Designing a minibinder against the N-terminal acetyltransferase NatA

The binder covered a largely helical patch near the start of the target chain, where aliphatic and aromatic side chains lay alongside a few charged ones. The target was the N-terminal acetyltransferase NatA, or possibly one domain of it, and the binder had 79 residues. All structures and binding outcomes here were predicted by computer, not measured.

Target sequence: MNIRCAKPEDLMTMQHCNLLCLPENYQMKYYFYHGLTWPQLSYVAEDDKGGIVGYVLAKMEEPEPNEESRHGHITSLAVKRSYRRLGLAQKLMNQASQAMVECFNAQYVSLHVRKSNRAALNLYTNSLKFKIIEVEPKYYADGGGRLCHASRPQRICGGR

Starting binder: GIETYEDDRGRTVAKRGDFVVYIAIEEESPDGMNVYVVEMYRVDENGRENEMMVLRVRNYLSIIIRNTFALYAAYAKSQ

Here is the predicted structure of the unmutated complex.
């Protein structure tokens, strides 16, 4: 397994992986928006044959007026079912978070997760130490709520 | 390579093969990472420009030009 920065040619495959894995789907225009604005922030996981088995799509958030702190946002993160439980989601998140700090001086990282997604909630809260900072009941079309999480990026391999 | 010039409206025009990109400054920043409106077209066999996409992006102009054509080459192969 190899983790690398996403290339322009990966964006279509990332969208396909998103469609296979998640109910929250994005048009190719949004992938182009990420790839043109923050080419440094998206990562893919490859198997031994170069096939993409997971990705993270990430961006920087515009600060509020008079806000000095910058933060990144994880737009989408997925790993194909048969490649889960290998720590790939954590590795993808770590790479994207490190890039946000190194390239954009991010002070923290935010993301949203469905309240009903127990596996993702456990990963973010217990393994990655994200904190729940906001609850949005009935956000999704099926009546499901979402949580906004935030975490300060930490030095993982000698990063600042 | 990529052919670039400025049109009579002050936009940067970038061309390669059948692709034309128009890039206009929407917001200037002191550090040069301006907000640009990027309009992306493919030229058909009749010489007509057909809009593919319009995006607002913040980056350096040189990075936008280079990465736009890499993305379009990949997108065009998938169609």

The starting binder presented its fifth strand and its helix to the target. On the strand, Met53, Leu55 and Val57 covered the target's Lys29, Phe32, Tyr33 and Leu36, while Arg58 formed a salt bridge with the target's Glu62. The helix, from Ala70 to Ser78, reached target residues including Pro8, Leu11, Met12 and Phe32. Each variant was compared with the parent sequence, meaning the best design up to that point.

1. V54S was predicted to be neutral. Binder residue 54, on the fifth strand, hydrogen-bonded to the target's Lys29 through its backbone, which serine did just as valine had. The neighbouring Val57 picked up a contact with the target's Thr37, but the parent was unchanged.

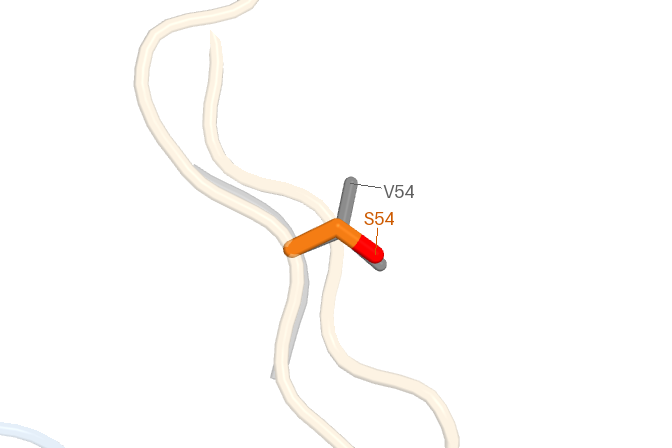
V54S is shown with no target residue close enough to draw; close-ups show the old side chain in gray, the new in orange and target residues in blue. The close-ups each come from a single predicted structure, whose polar contacts are dashed; only those that persist from model to model count as bonds in the text.

2. N67Q outperformed the parent in silico. Asn67, in the binder's helix, had only grazed the target's Gly35, Leu36 and Pro39, whereas glutamine settled against Pro39. Its extra methylene probably gave the amide side chain enough reach to meet the target properly. The mutation was carried forward.

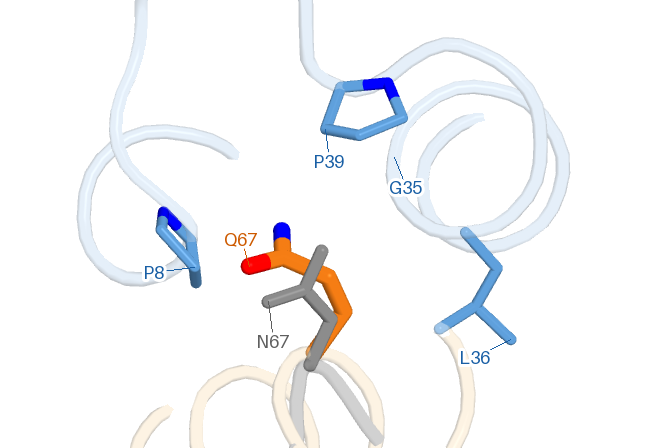
N67Q is shown with the target's Pro8, Gly35, Leu36 and Pro39.

3. R16K made no appreciable difference in silico. Neither arginine nor lysine at this site on the binder's second strand kept a stable contact with the target, and the exchange preserved the positive charge. Arg16 stayed.

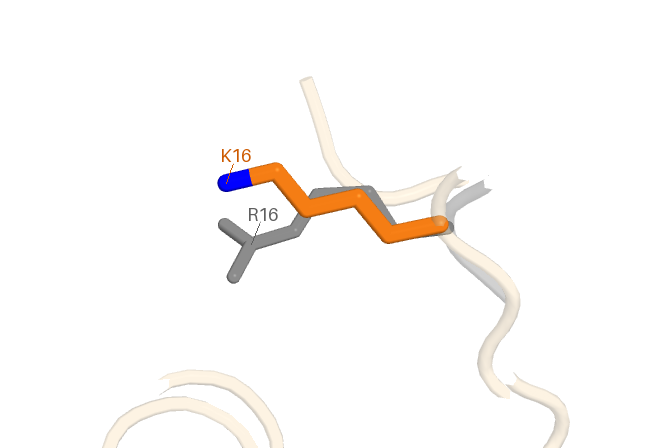
R16K is shown with no target residue near enough to include.

4. T68S was predicted to be strongly beneficial. Threonine and serine at this helix position both merely brushed the target's Leu36. Nearby, the binder's Leu71 gained a contact with Gly35, while Gln67 lost its contact with Pro39. Removing threonine's branching methyl may have let the helix seat more closely, although these small contact changes hardly explained so large a gain. The parent sequence now carried N67Q/T68S.

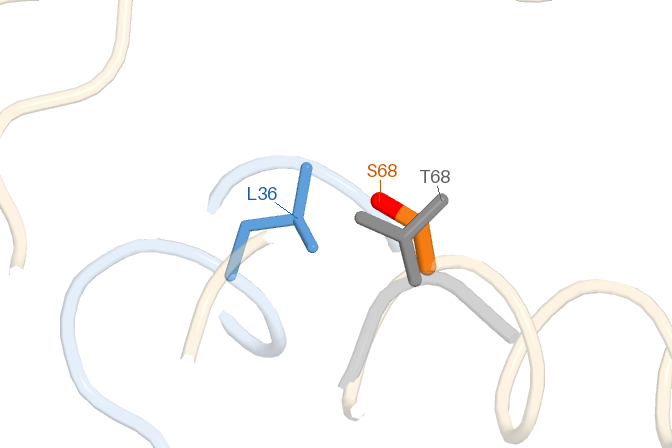
T68S is shown beside the target's Leu36.

5. R58K was neutral in the predictions. In the current parent, Arg58 on the fifth strand no longer made its salt bridge and only skimmed the target's Thr37. Lysine kept the charge and lightly touched Thr37 and Glu62. The binder's Met40 also reached the target's Leu36, but the mutation was not adopted.

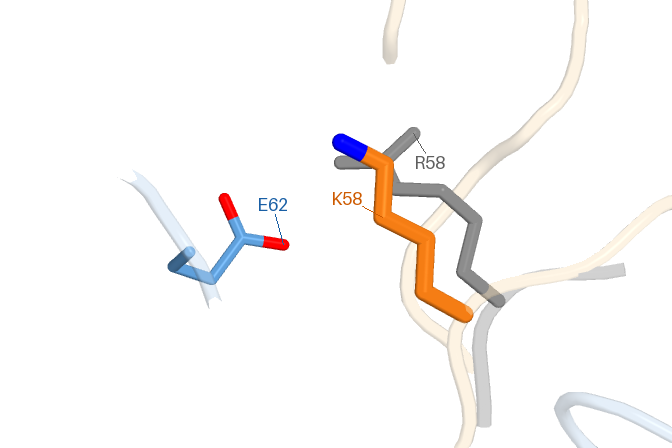
R58K is shown with the target's Glu62.

6. L71A underperformed in silico. From the binder's helix, Leu71 had nestled among the target's Pro8, Leu11, Phe32, Gly35 and Leu36. Alanine retained only Pro8 and Phe32, and other contacts were reshuffled along the strand and at Gln67. A lone methyl group apparently could not fill this hydrophobic site, and leucine was kept.

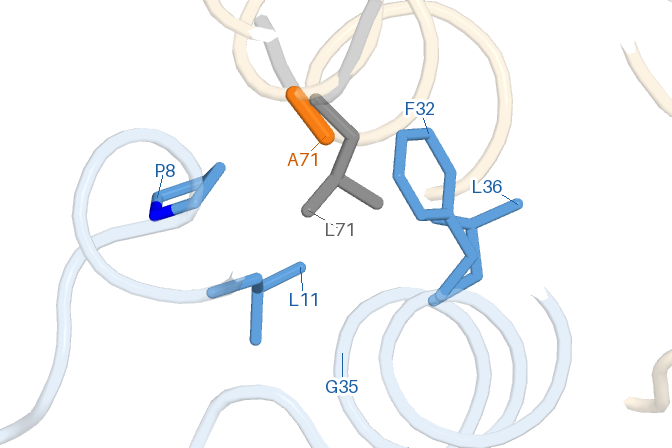
L71A is shown among the target's Pro8, Leu11, Phe32, Gly35 and Leu36.

7. S78N performed on a par with the parent in silico. Serine and asparagine, at the end of the binder's helix, both rested against the target's Met12, suggesting room for either small polar residue. Gln67 regained its contact with Pro39 without evident benefit, and Ser78 remained.

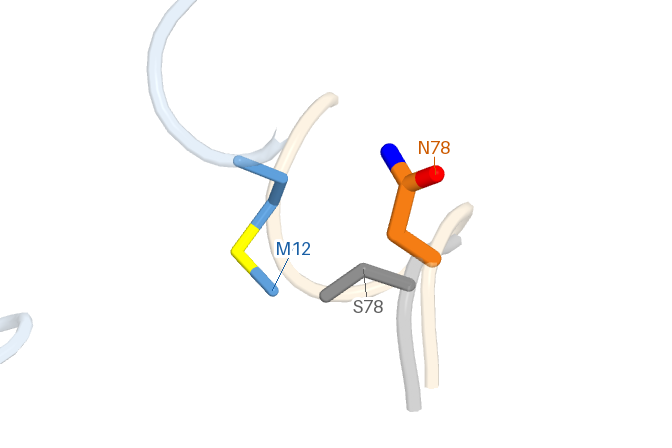
S78N is shown next to the target's Met12.

8. R58Y was predicted to be deleterious. Tyrosine, like arginine, made only glancing contact with the target's Thr37, and the adjacent Val57 lost its own contact with that residue. The rigid aromatic ring found no new partner, but the contacts gave no clear cause for the decline. Arginine was retained.

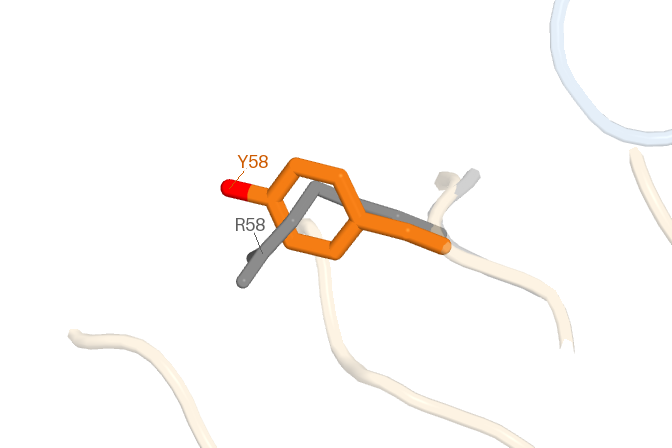
R58Y is shown with no target residue within drawing distance.

9. N59T also underperformed the parent in silico. Asn59, in the loop after the fifth strand, had hydrogen-bonded to the backbone of the target's Leu36. Threonine only brushed Leu36 and Thr37, and the binder's Val57 shifted from Thr37 to Tyr33. Threonine's hydroxyl sits closer to the main chain than asparagine's amide, so a bond lost through poor reach or geometry was the likely cause. Asn59 stayed.

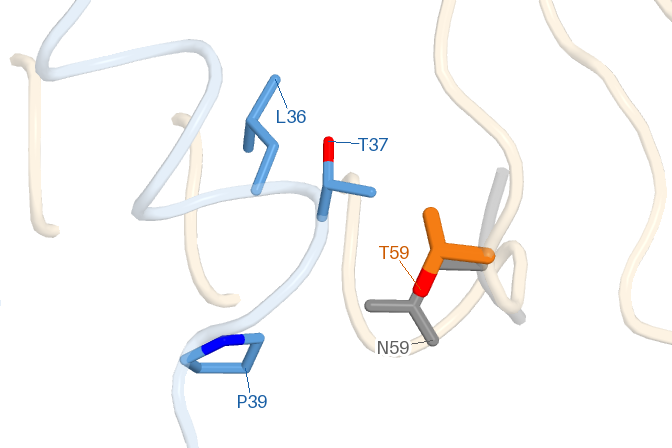
N59T is shown with the target's Leu36, Thr37 and Pro39.

10. L55Y was predicted to be neutral. Leu55, on the fifth strand, had lain against the target's Lys29, Phe32 and Tyr33. Tyrosine kept all three, added Leu36 and hydrogen-bonded to the backbone of Lys29, while the binder's Met40, Val57 and Gln67 gained contacts too. The site seemed to accept an aliphatic or an aromatic side chain, but more contacts did not mean better predicted binding. Leucine remained.

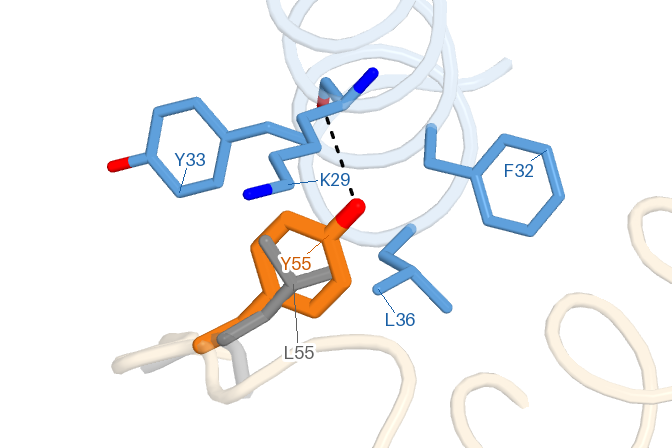
L55Y is shown with the target's Lys29, Phe32, Tyr33 and Leu36.

11. M53K proved deleterious in the predictions. Met53, on the same strand, had covered the target's Lys29 and Phe32, whereas lysine met only Lys29. Giving up a nonpolar contact with the phenyl ring and placing a positive charge beside another could both have contributed. Methionine was kept.

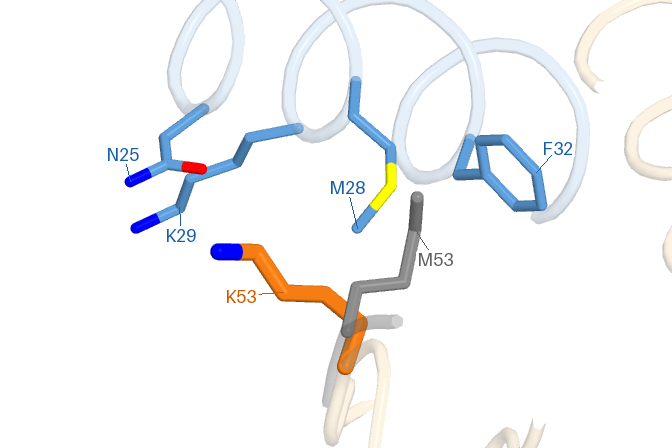
M53K is shown with the target's Asn25, Met28, Lys29 and Phe32.

12. R56E left predicted binding about the same. Both side chains at this strand position only skirted the target's Tyr33, which probably explained why even a charge reversal was tolerated. The binder's Met40 gained a contact with Leu36, and the parent stood.

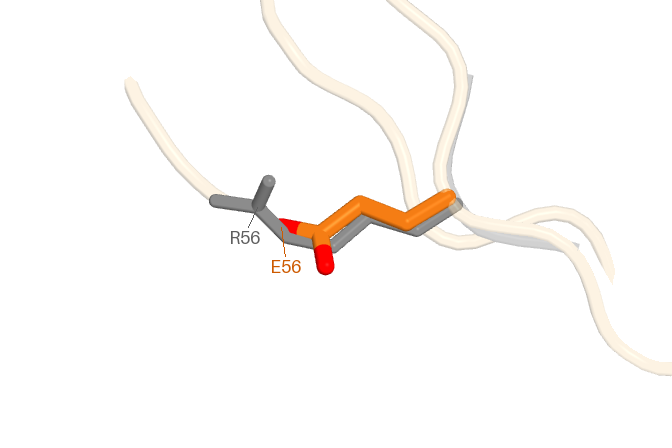
R56E is shown with no target residue close enough to appear.

13. Y72L matched the parent in silico. Tyr72, in the binder's helix, by now had only marginal contact with the target's Phe32, and leucine leaned on that ring more fully. The binder's Met53 also reached Met28, and Gln67 reached Pro39. The aromatic side chain appeared dispensable, but with no gain the mutation was set aside.

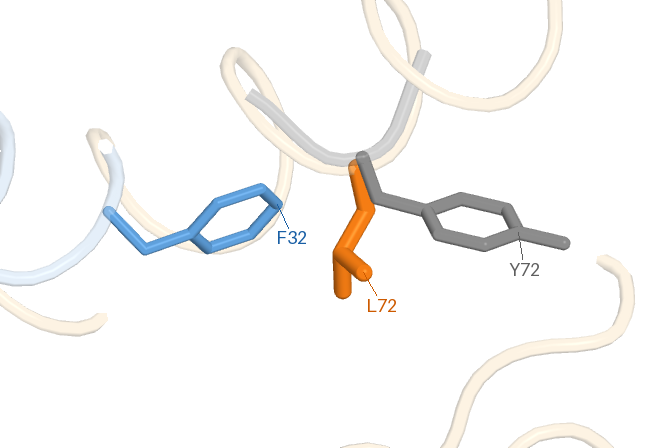
Y72L is shown beside the target's Phe32.

14. V54E was predicted to have a neutral effect. The binder's backbone hydrogen bond to the target's Lys29 persisted, and glutamate formed no salt bridge with that lysine. Valine, serine and glutamate thus performed alike, as expected of a position acting through its main chain. Val54 was retained.

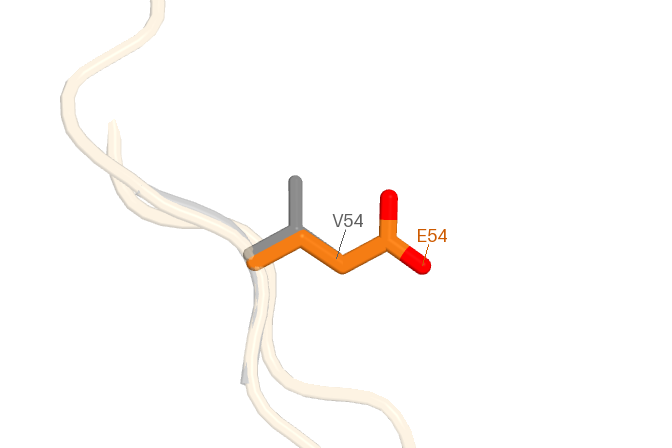
V54E is shown with no target residue near enough to draw.

15. V57Q underperformed by a wide margin in silico. Val57, on the fifth strand, had sat against the target's Leu36 and Thr37. With glutamine the complex could not be modelled reliably, so its new contacts were unknown. A longer, polar side chain may have been a poor fit where a compact, strand-favoring hydrophobe had met leucine. Valine stayed.

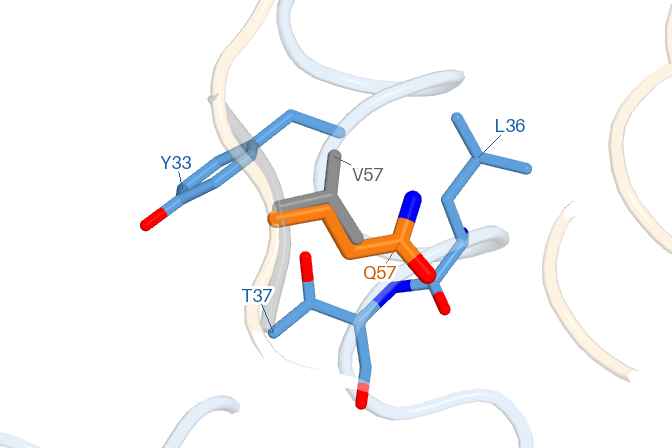
V57Q, overlaid on the earlier design's pose, is shown with the target's Tyr33, Leu36 and Thr37.

16. R58S was neutral in silico and was not adopted. Serine grazed the target's Thr37 as arginine had, suggesting that this binder position needed neither length nor charge. Val57 traded Thr37 for Tyr33 without penalty, so losing Thr37 was unlikely by itself to explain the R58Y result.

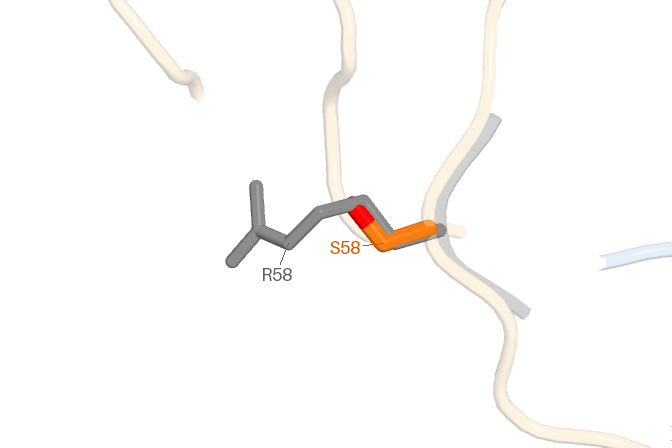
R58S is shown with no target residue close enough to include.

The best design overall was N67Q/T68S, which far outperformed the starting binder in silico and had a confidently predicted interface. In its final model, Gln67 hydrogen-bonded to the backbone of the target's Gly35 and lay against Leu36, while Met40 joined the binder residues around the target's Phe32.

Final binder: GIETYEDDRGRTVAKRGDFVVYIAIEEESPDGMNVYVVEMYRVDENGRENEMMVLRVRNYLSIIIRQSFALYAAYAKSQ

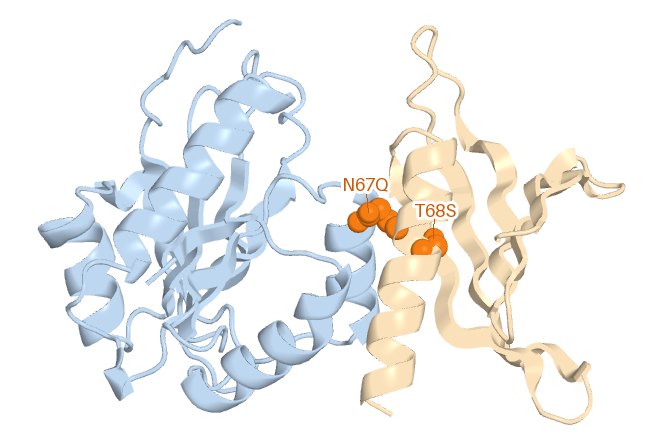
The whole final complex is shown with the target in pale blue, the binder in pale orange and the side chains that differ from the start as orange spheres.

The predictions favored a binder that covered the target's Phe32 and Leu36 with nonpolar side chains: methionine at binder position 53, leucine or tyrosine at 55, a compact valine at 57 and a space-filling leucine at 71. Around that core they favored Asn59 and Gln67, amides able to reach the target's backbone at Leu36 and Gly35, together with a small serine at 68. Binder positions 16, 54, 56, 72 and 78 tolerated the substitutions tried, and 58 accepted lysine or serine. The predictions argued against shrinking Leu71, placing lysine at 53, threonine at 59 or tyrosine at 58, and above all against replacing Val57 with polar glutamine.